Client: What part of the target does this nanobody cover?

Consultant: It covers a mostly helical surface, with adjoining loops, on a lipoprotein from Vibrio. All structures and binding effects here are predicted by computation, not measured.

Client: These are the sequences, numbered sequentially rather than by an antibody scheme.

The target: MKKIATIAVLALTTLFAATTQAAKPEDMSNSALLECANASNARAAVPEHRAMFRHYLMAERGYTFSQLSSAETEFKAQGMDETKMEQFYKTECKEAGEYLYNIGY

The starting binder: ELQLVESGGGLVQAGGSLTVSCAASGDTLSNYDMGWSRQAPGKERELVAEIFYNGYIIYADTVKGRFTISRDNAKNTLYLQMNSLKPEDTAMYYCAAYAVRRSRGGRGHWGQGTQVTVSG

Predicted complex (target, then binder):
Amino acid sequence: MKKIATIAVLALTTLFAATTQAAKPEDMSNSALLECANASNARAAVPEHRAMFRHYLMAERGYTFSQLSSAETEFKAQGMDETKMEQFYKTECKEAGEYLYNIGY
Amino acid sequence: ELQLVESGGGLVQAGGSLTVSCAASGDTLSNYDMGWSRQAPGKERELVAEIFYNGYIIYADTVKGRFTISRDNAKNTLYLQMNSLKPEDTAMYYCAAYAVRRSRGGRGHWGQGTQVTVSG
């Protein structure tokens, strides 16, 4: 009986580990991906991340280049100052950008 | 959890009009980016129209001026009004939604699709 309970705990642990992984672009909304493309212009951002978020939107979310350009302009108009943009990038975008870099976007 | 059900597809003559609907349940739509995608046999899925959480709207170039996306939050429903339909608009139309509130956004939610067939 107690061995069965131990197995159930391990199975529950693996489920929790899967749900606690860093944010992946496949789980992000299109507005979040667009905001990350814009925020990847921040001074401390990894410069390659902007292109990776843009390529992801085109390849996986079906954006054409003209749709992407129009949407980016709309979200830029809602603007953050540089300090808020750097914080947003670090907390919301950096891990997703690193994920895209690691899988070859 | 948000669930989406499309309806309103059917057979229509070229030049005709049709409205497809996407009824949502399990959550309210106000914090979602939502849109319509379509896929014809042998073709890649393409984005047709999207309405963002903030109300901004984009369309595919091939449907601009003919299609109108809208959202009725009181009815928890997304619509696509399709006018001046062409045989090239024949496809399975899918509704999709992504939650915006968290950095991860949550999983994408998709409906089963509704078929639109335009005969010449």

How do they meet?

Consultant: The binder's D33 hydrogen-bonds to the target's S29 to S31 stretch. CDR2 lies across target N30, L34, Y63 and F75, while Y98 in CDR3 rests against target M28, S29 and R61.

Client: The first trial is N54D+I58N, both in CDR2. What happens?

Consultant: Predicted affinity falls, so the starting design stays. Binder N54 touches target F75 and hydrogen-bonds to Q78, while I58 leans on target Y63. The variant has no reliable model, so neither mutation can be singled out.

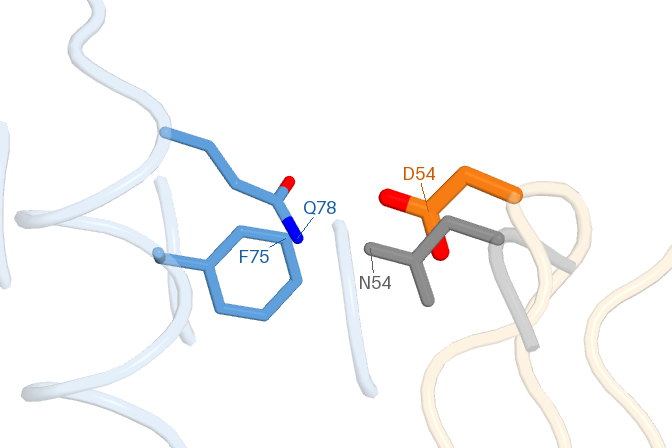
N54D near target F75 and Q78, with the old side chain gray, the new one orange and target residues blue. Dashes in these pictures mark polar contacts in a single prediction; only those that persist from model to model count as bonds in the text.

Client: What about E50Y+F52Q, also in CDR2?

Consultant: It is computed to be strongly unfavorable. Binder E50 hydrogen-bonds to target N30 and Y63, and F52 nestles among target N30, S31, L34 and F75. The variant cannot be placed confidently, but it probably disrupts polar and hydrophobic contacts together.

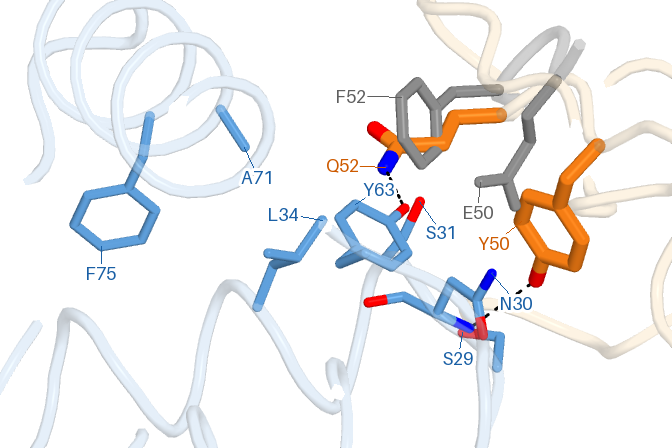
E50Y+F52Q with target N30, S31, L34, Y63 and F75.

Client: And Y56D+R101L, in CDR2 and CDR3?

Consultant: Predicted affinity falls. Binder Y56 lies against target A71 and E74, whereas aspartate loses A71 and brings a negative charge close to E74, which suggests repulsion. The binder shifts, and its Y59 loses a backbone hydrogen bond to target Q67, though other contacts form. Position 101 makes no lasting contact either way.

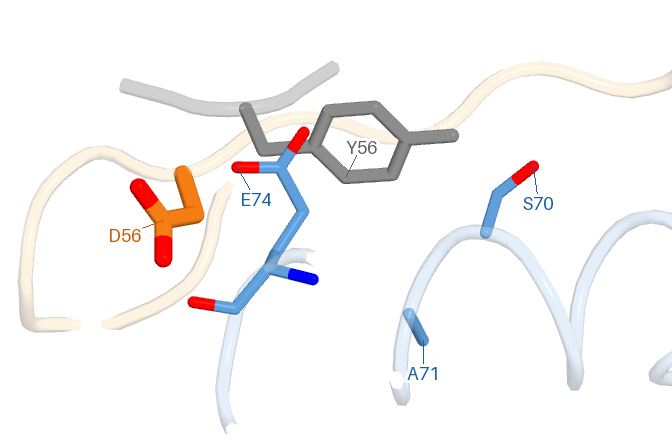
Y56D beside target S70, A71 and E74.

Client: How does Y59F+Y98N fare?

Consultant: The pair is computed to be unfavorable. Binder position 59, in CDR2, keeps its backbone bond to target Q67. Asparagine at 98 retains target S29 but loses M28 and R61, and binder Y53 and N54 leave target F75. Which change matters is unresolved.

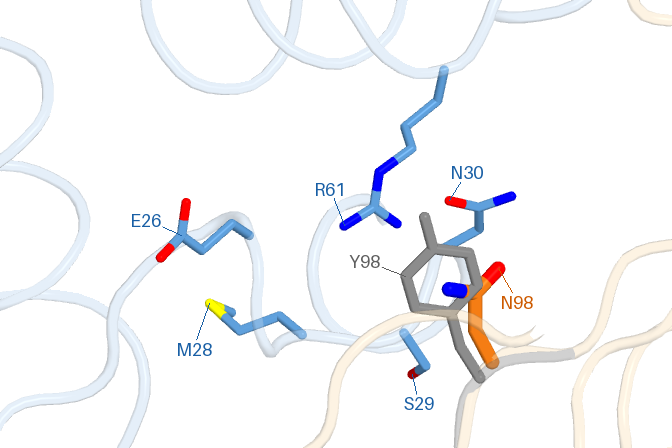
Y98N with target M28, S29 and R61.

Client: What does F52I+S103R do?

Consultant: Predicted affinity falls sharply, and no dependable pose emerges. Binder S103, in CDR3, has no steady contact to lose, so suspicion rests on F52I. Isoleucine is hydrophobic, but may not replace a flat ring against target L34 and F75.

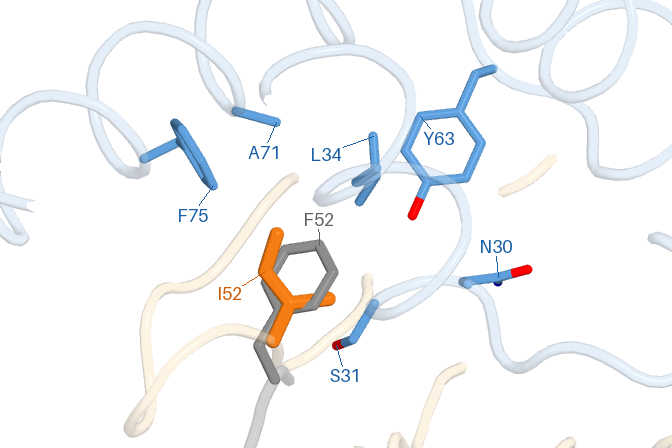
F52I among target N30, S31, L34 and F75.

Client: And F52N alone?

Consultant: That is computed to be strongly unfavorable, and here the loss belongs to position 52. The variant's placement is uncertain, but a small polar amide would presumably leave target L34 and F75 poorly covered.

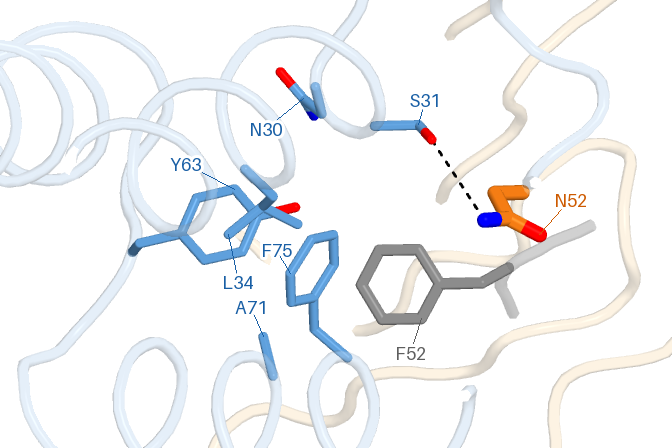
F52N among target N30, S31, L34 and F75.

Client: What comes of R104L+G106N, in CDR3?

Consultant: Predicted affinity is essentially unchanged, so the start remains the best design so far. Before and after, binder position 104 has no stable contact and 106 only grazes target D27 and M28.

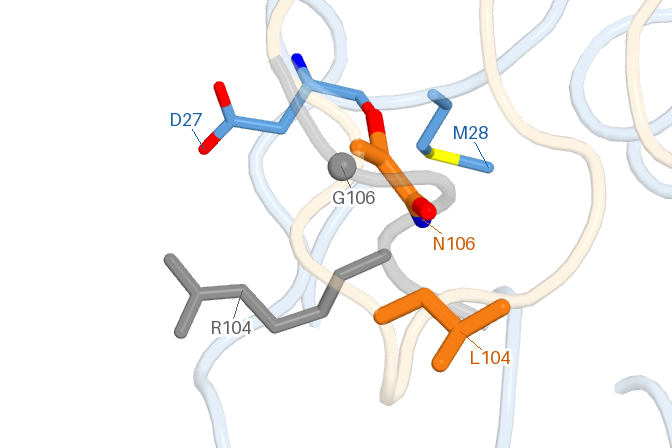
R104L+G106N near target D27 and M28, with the old binder laid onto the new pose.

Client: How about Y56N+Y98S?

Consultant: Predicted affinity rises, making this the best design so far. Binder N56 stays against target E74 and hydrogen-bonds to its backbone, without aspartate's charge. S98 gives up target M28 and R61 but keeps S29 and bonds to the N30 backbone.

Elsewhere, binder I58 gains target S70 and A71, and the backbone of framework L47 bonds to target Q67, while some CDR2 packing against target N30 and F75 is lost. The new hydrogen bonds may explain the gain, but neither mutation is tested alone.

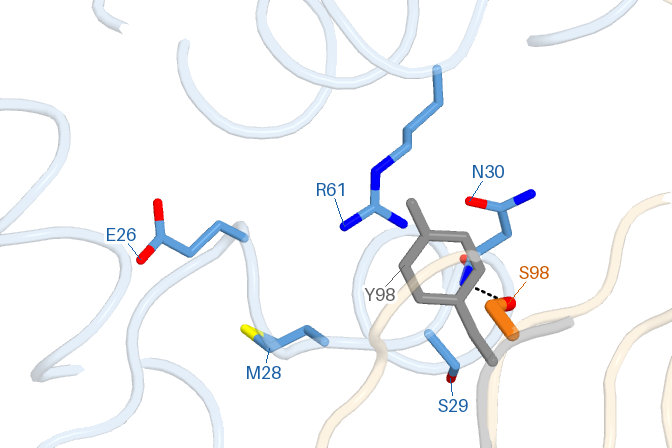
Y98S with target M28, S29, N30 and R61.

Client: With those carried forward, what does D33L+Y59R do?

Consultant: Predicted affinity falls steeply. Binder D33, in CDR1, hydrogen-bonds to the side chain and backbone of target S31, which a leucine side chain cannot do. Y59 now only brushes target Q67, so D33L seems the likelier cause, though there is no trustworthy pose to confirm it.

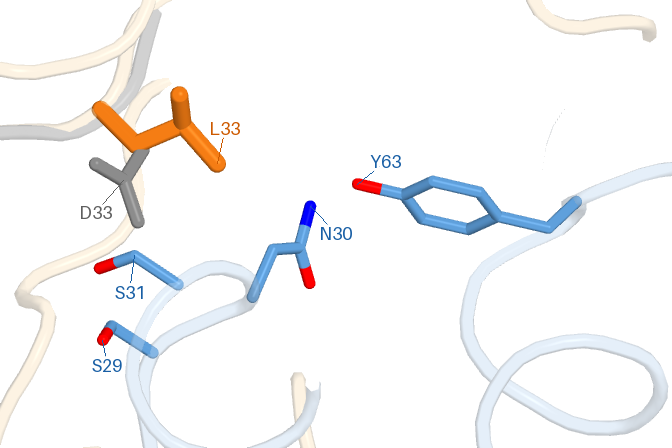
D33L near target S29, N30 and S31, with the variant laid onto the earlier design's pose.

Client: What about S30T+R102N, in CDR1 and CDR3?

Consultant: It is computed to be favorable, and both mutations are kept. Binder R102 touches target A23 and M28 and forms a salt bridge with E92, all of which asparagine gives up. Binder position 30 has no steady contact in either form. The pose shifts, but the contacts do not explain the gain.

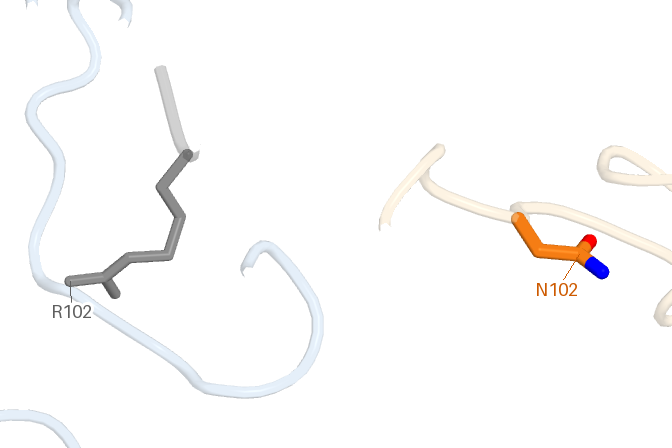
R102N, with the old binder laid onto the new pose and no target residue close enough to draw.

Client: And F52W+I58V?

Consultant: There is a large fall in predicted affinity, with no reliable pose. Binder F52 fits against target S31, L34 and F75, and I58 against target Y63, S70 and A71. Tryptophan may be too bulky, valine too short, or both.

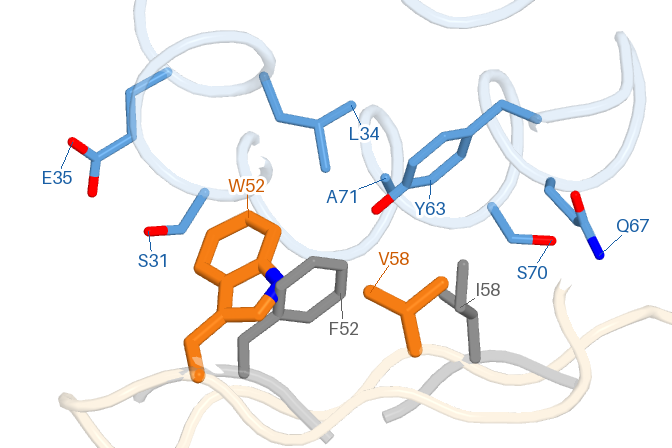
F52W+I58V with target S31, L34, Y63, S70 and A71.

Client: What happens with T28S+T30S, in CDR1?

Consultant: Predicted affinity holds about level, and the best design so far stays. Neither binder position engages the target steadily. Since undoing S30T makes little difference, R102N probably accounts for the earlier gain.

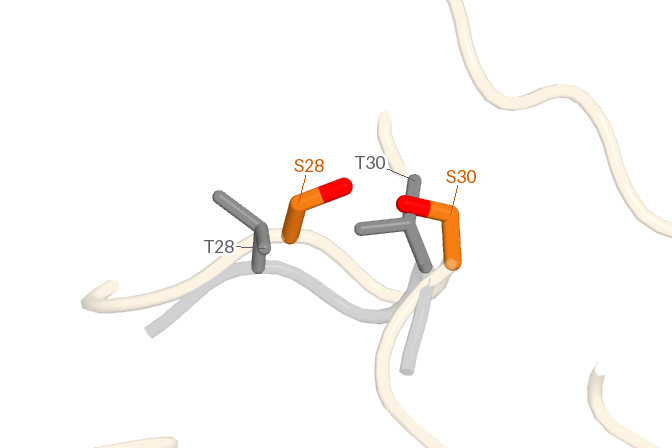
T28S+T30S, with no target residue close enough to draw.

Client: How does S98R fare?

Consultant: Predicted affinity rises, and the mutation is carried forward. Serine's bond to the target N30 backbone gives way to an arginine bond to the target E26 backbone, and the binder shifts. The long side chain also lies against target S29 and R61. That reach and packing appear to outweigh the nearby positive charge of R61.

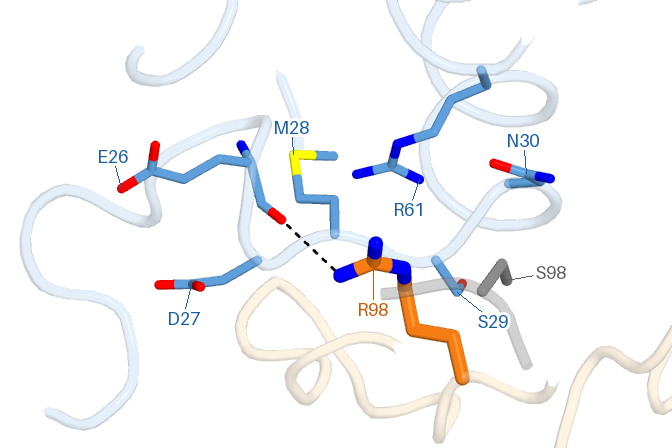
S98R with target E26, S29, N30 and R61.

Client: What about N56Q+G106R?

Consultant: The pair is computed to be strongly unfavorable. The longer glutamine still touches target E74 but loses the bond to its backbone. Binder G106 by now forms a backbone-to-backbone hydrogen bond with target D27, which arginine scarcely reaches. Either lost bond could be responsible.

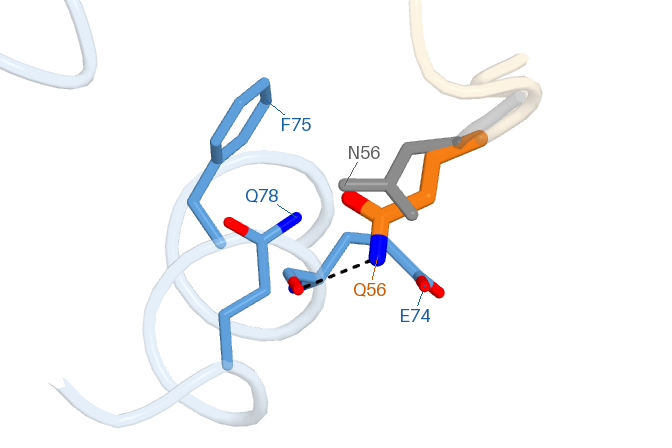
N56Q beside target E74, F75 and Q78.

Client: And I58F+A99H?

Consultant: Predicted affinity falls a long way. Binder I58 sits against target Y63, S70 and A71, while A99, in CDR3, just skims target S29. Both replacements are larger, so crowding is plausible, but the variant's model is too uncertain to show it.

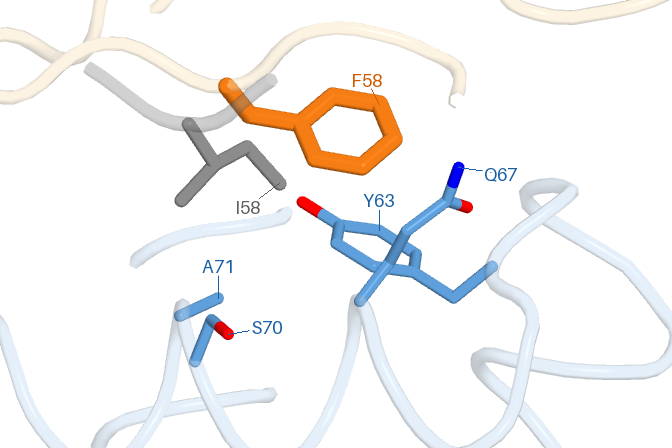
I58F with target Y63, Q67, S70 and A71.

Client: What does F52N+V100I do?

Consultant: It is computed to be strongly unfavorable, with no credible placement. Binder V100, in CDR3, touches target S29, and F52 contacts target N30, S31, L34 and F75. F52N is damaging by itself in the starting design, so this says little about V100I.

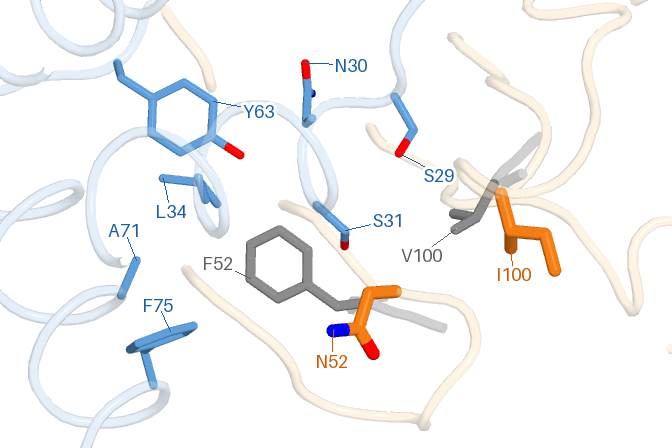
F52N+V100I with target S29, N30, S31, L34 and F75.

Client: Which design is best overall?

Consultant: The one carrying S30T+Y56N+Y98R+R102N relative to the start. Its predicted affinity is far higher, and its interface is modelled with confidence.

Its sequence: ELQLVESGGGLVQAGGSLTVSCAASGDTLTNYDMGWSRQAPGKERELVAEIFYNGNIIYADTVKGRFTISRDNAKNTLYLQMNSLKPEDTAMYYCAARAVRNSRGGRGHWGQGTQVTVSG

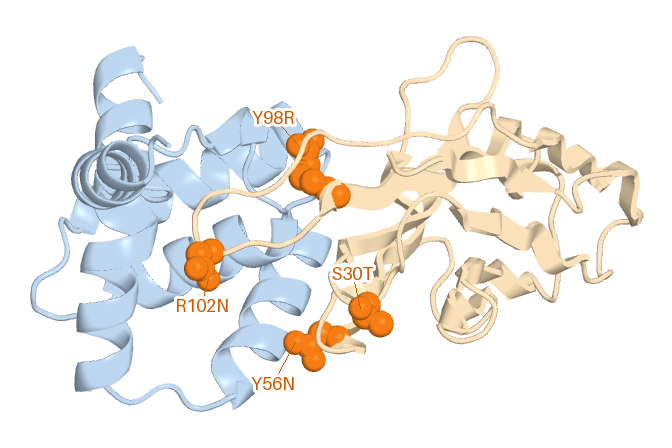
The final complex, with the target pale blue, the binder pale orange and side chains that differ from the start as orange spheres.

Client: So what does this target want from a binder?

Consultant: The predictions most clearly favor phenylalanine at binder position 52, against target L34 and F75. Every trial replacing it fares much worse, although only asparagine is tested alone. Paired mutations also suggest keeping the binder's acidic D33 and E50, for hydrogen bonds around target S29 to S31 and Y63, and the medium-sized, hydrophobic I58, against target Y63, S70 and A71.

Around that core, they favor hydrogen bonds to the target's backbone: a short, neutral asparagine at 56 for target E74, a long arginine at 98 for target E26, and probably glycine at 106 for target D27. Asparagine appears preferable to arginine at 102, for reasons the contacts leave open. The predictions argue against shrinking the ring at 52 to a polar side chain and, more tentatively, against extra bulk at 52 or 58, a hydrophobic residue at 33, or a negative charge beside target E74.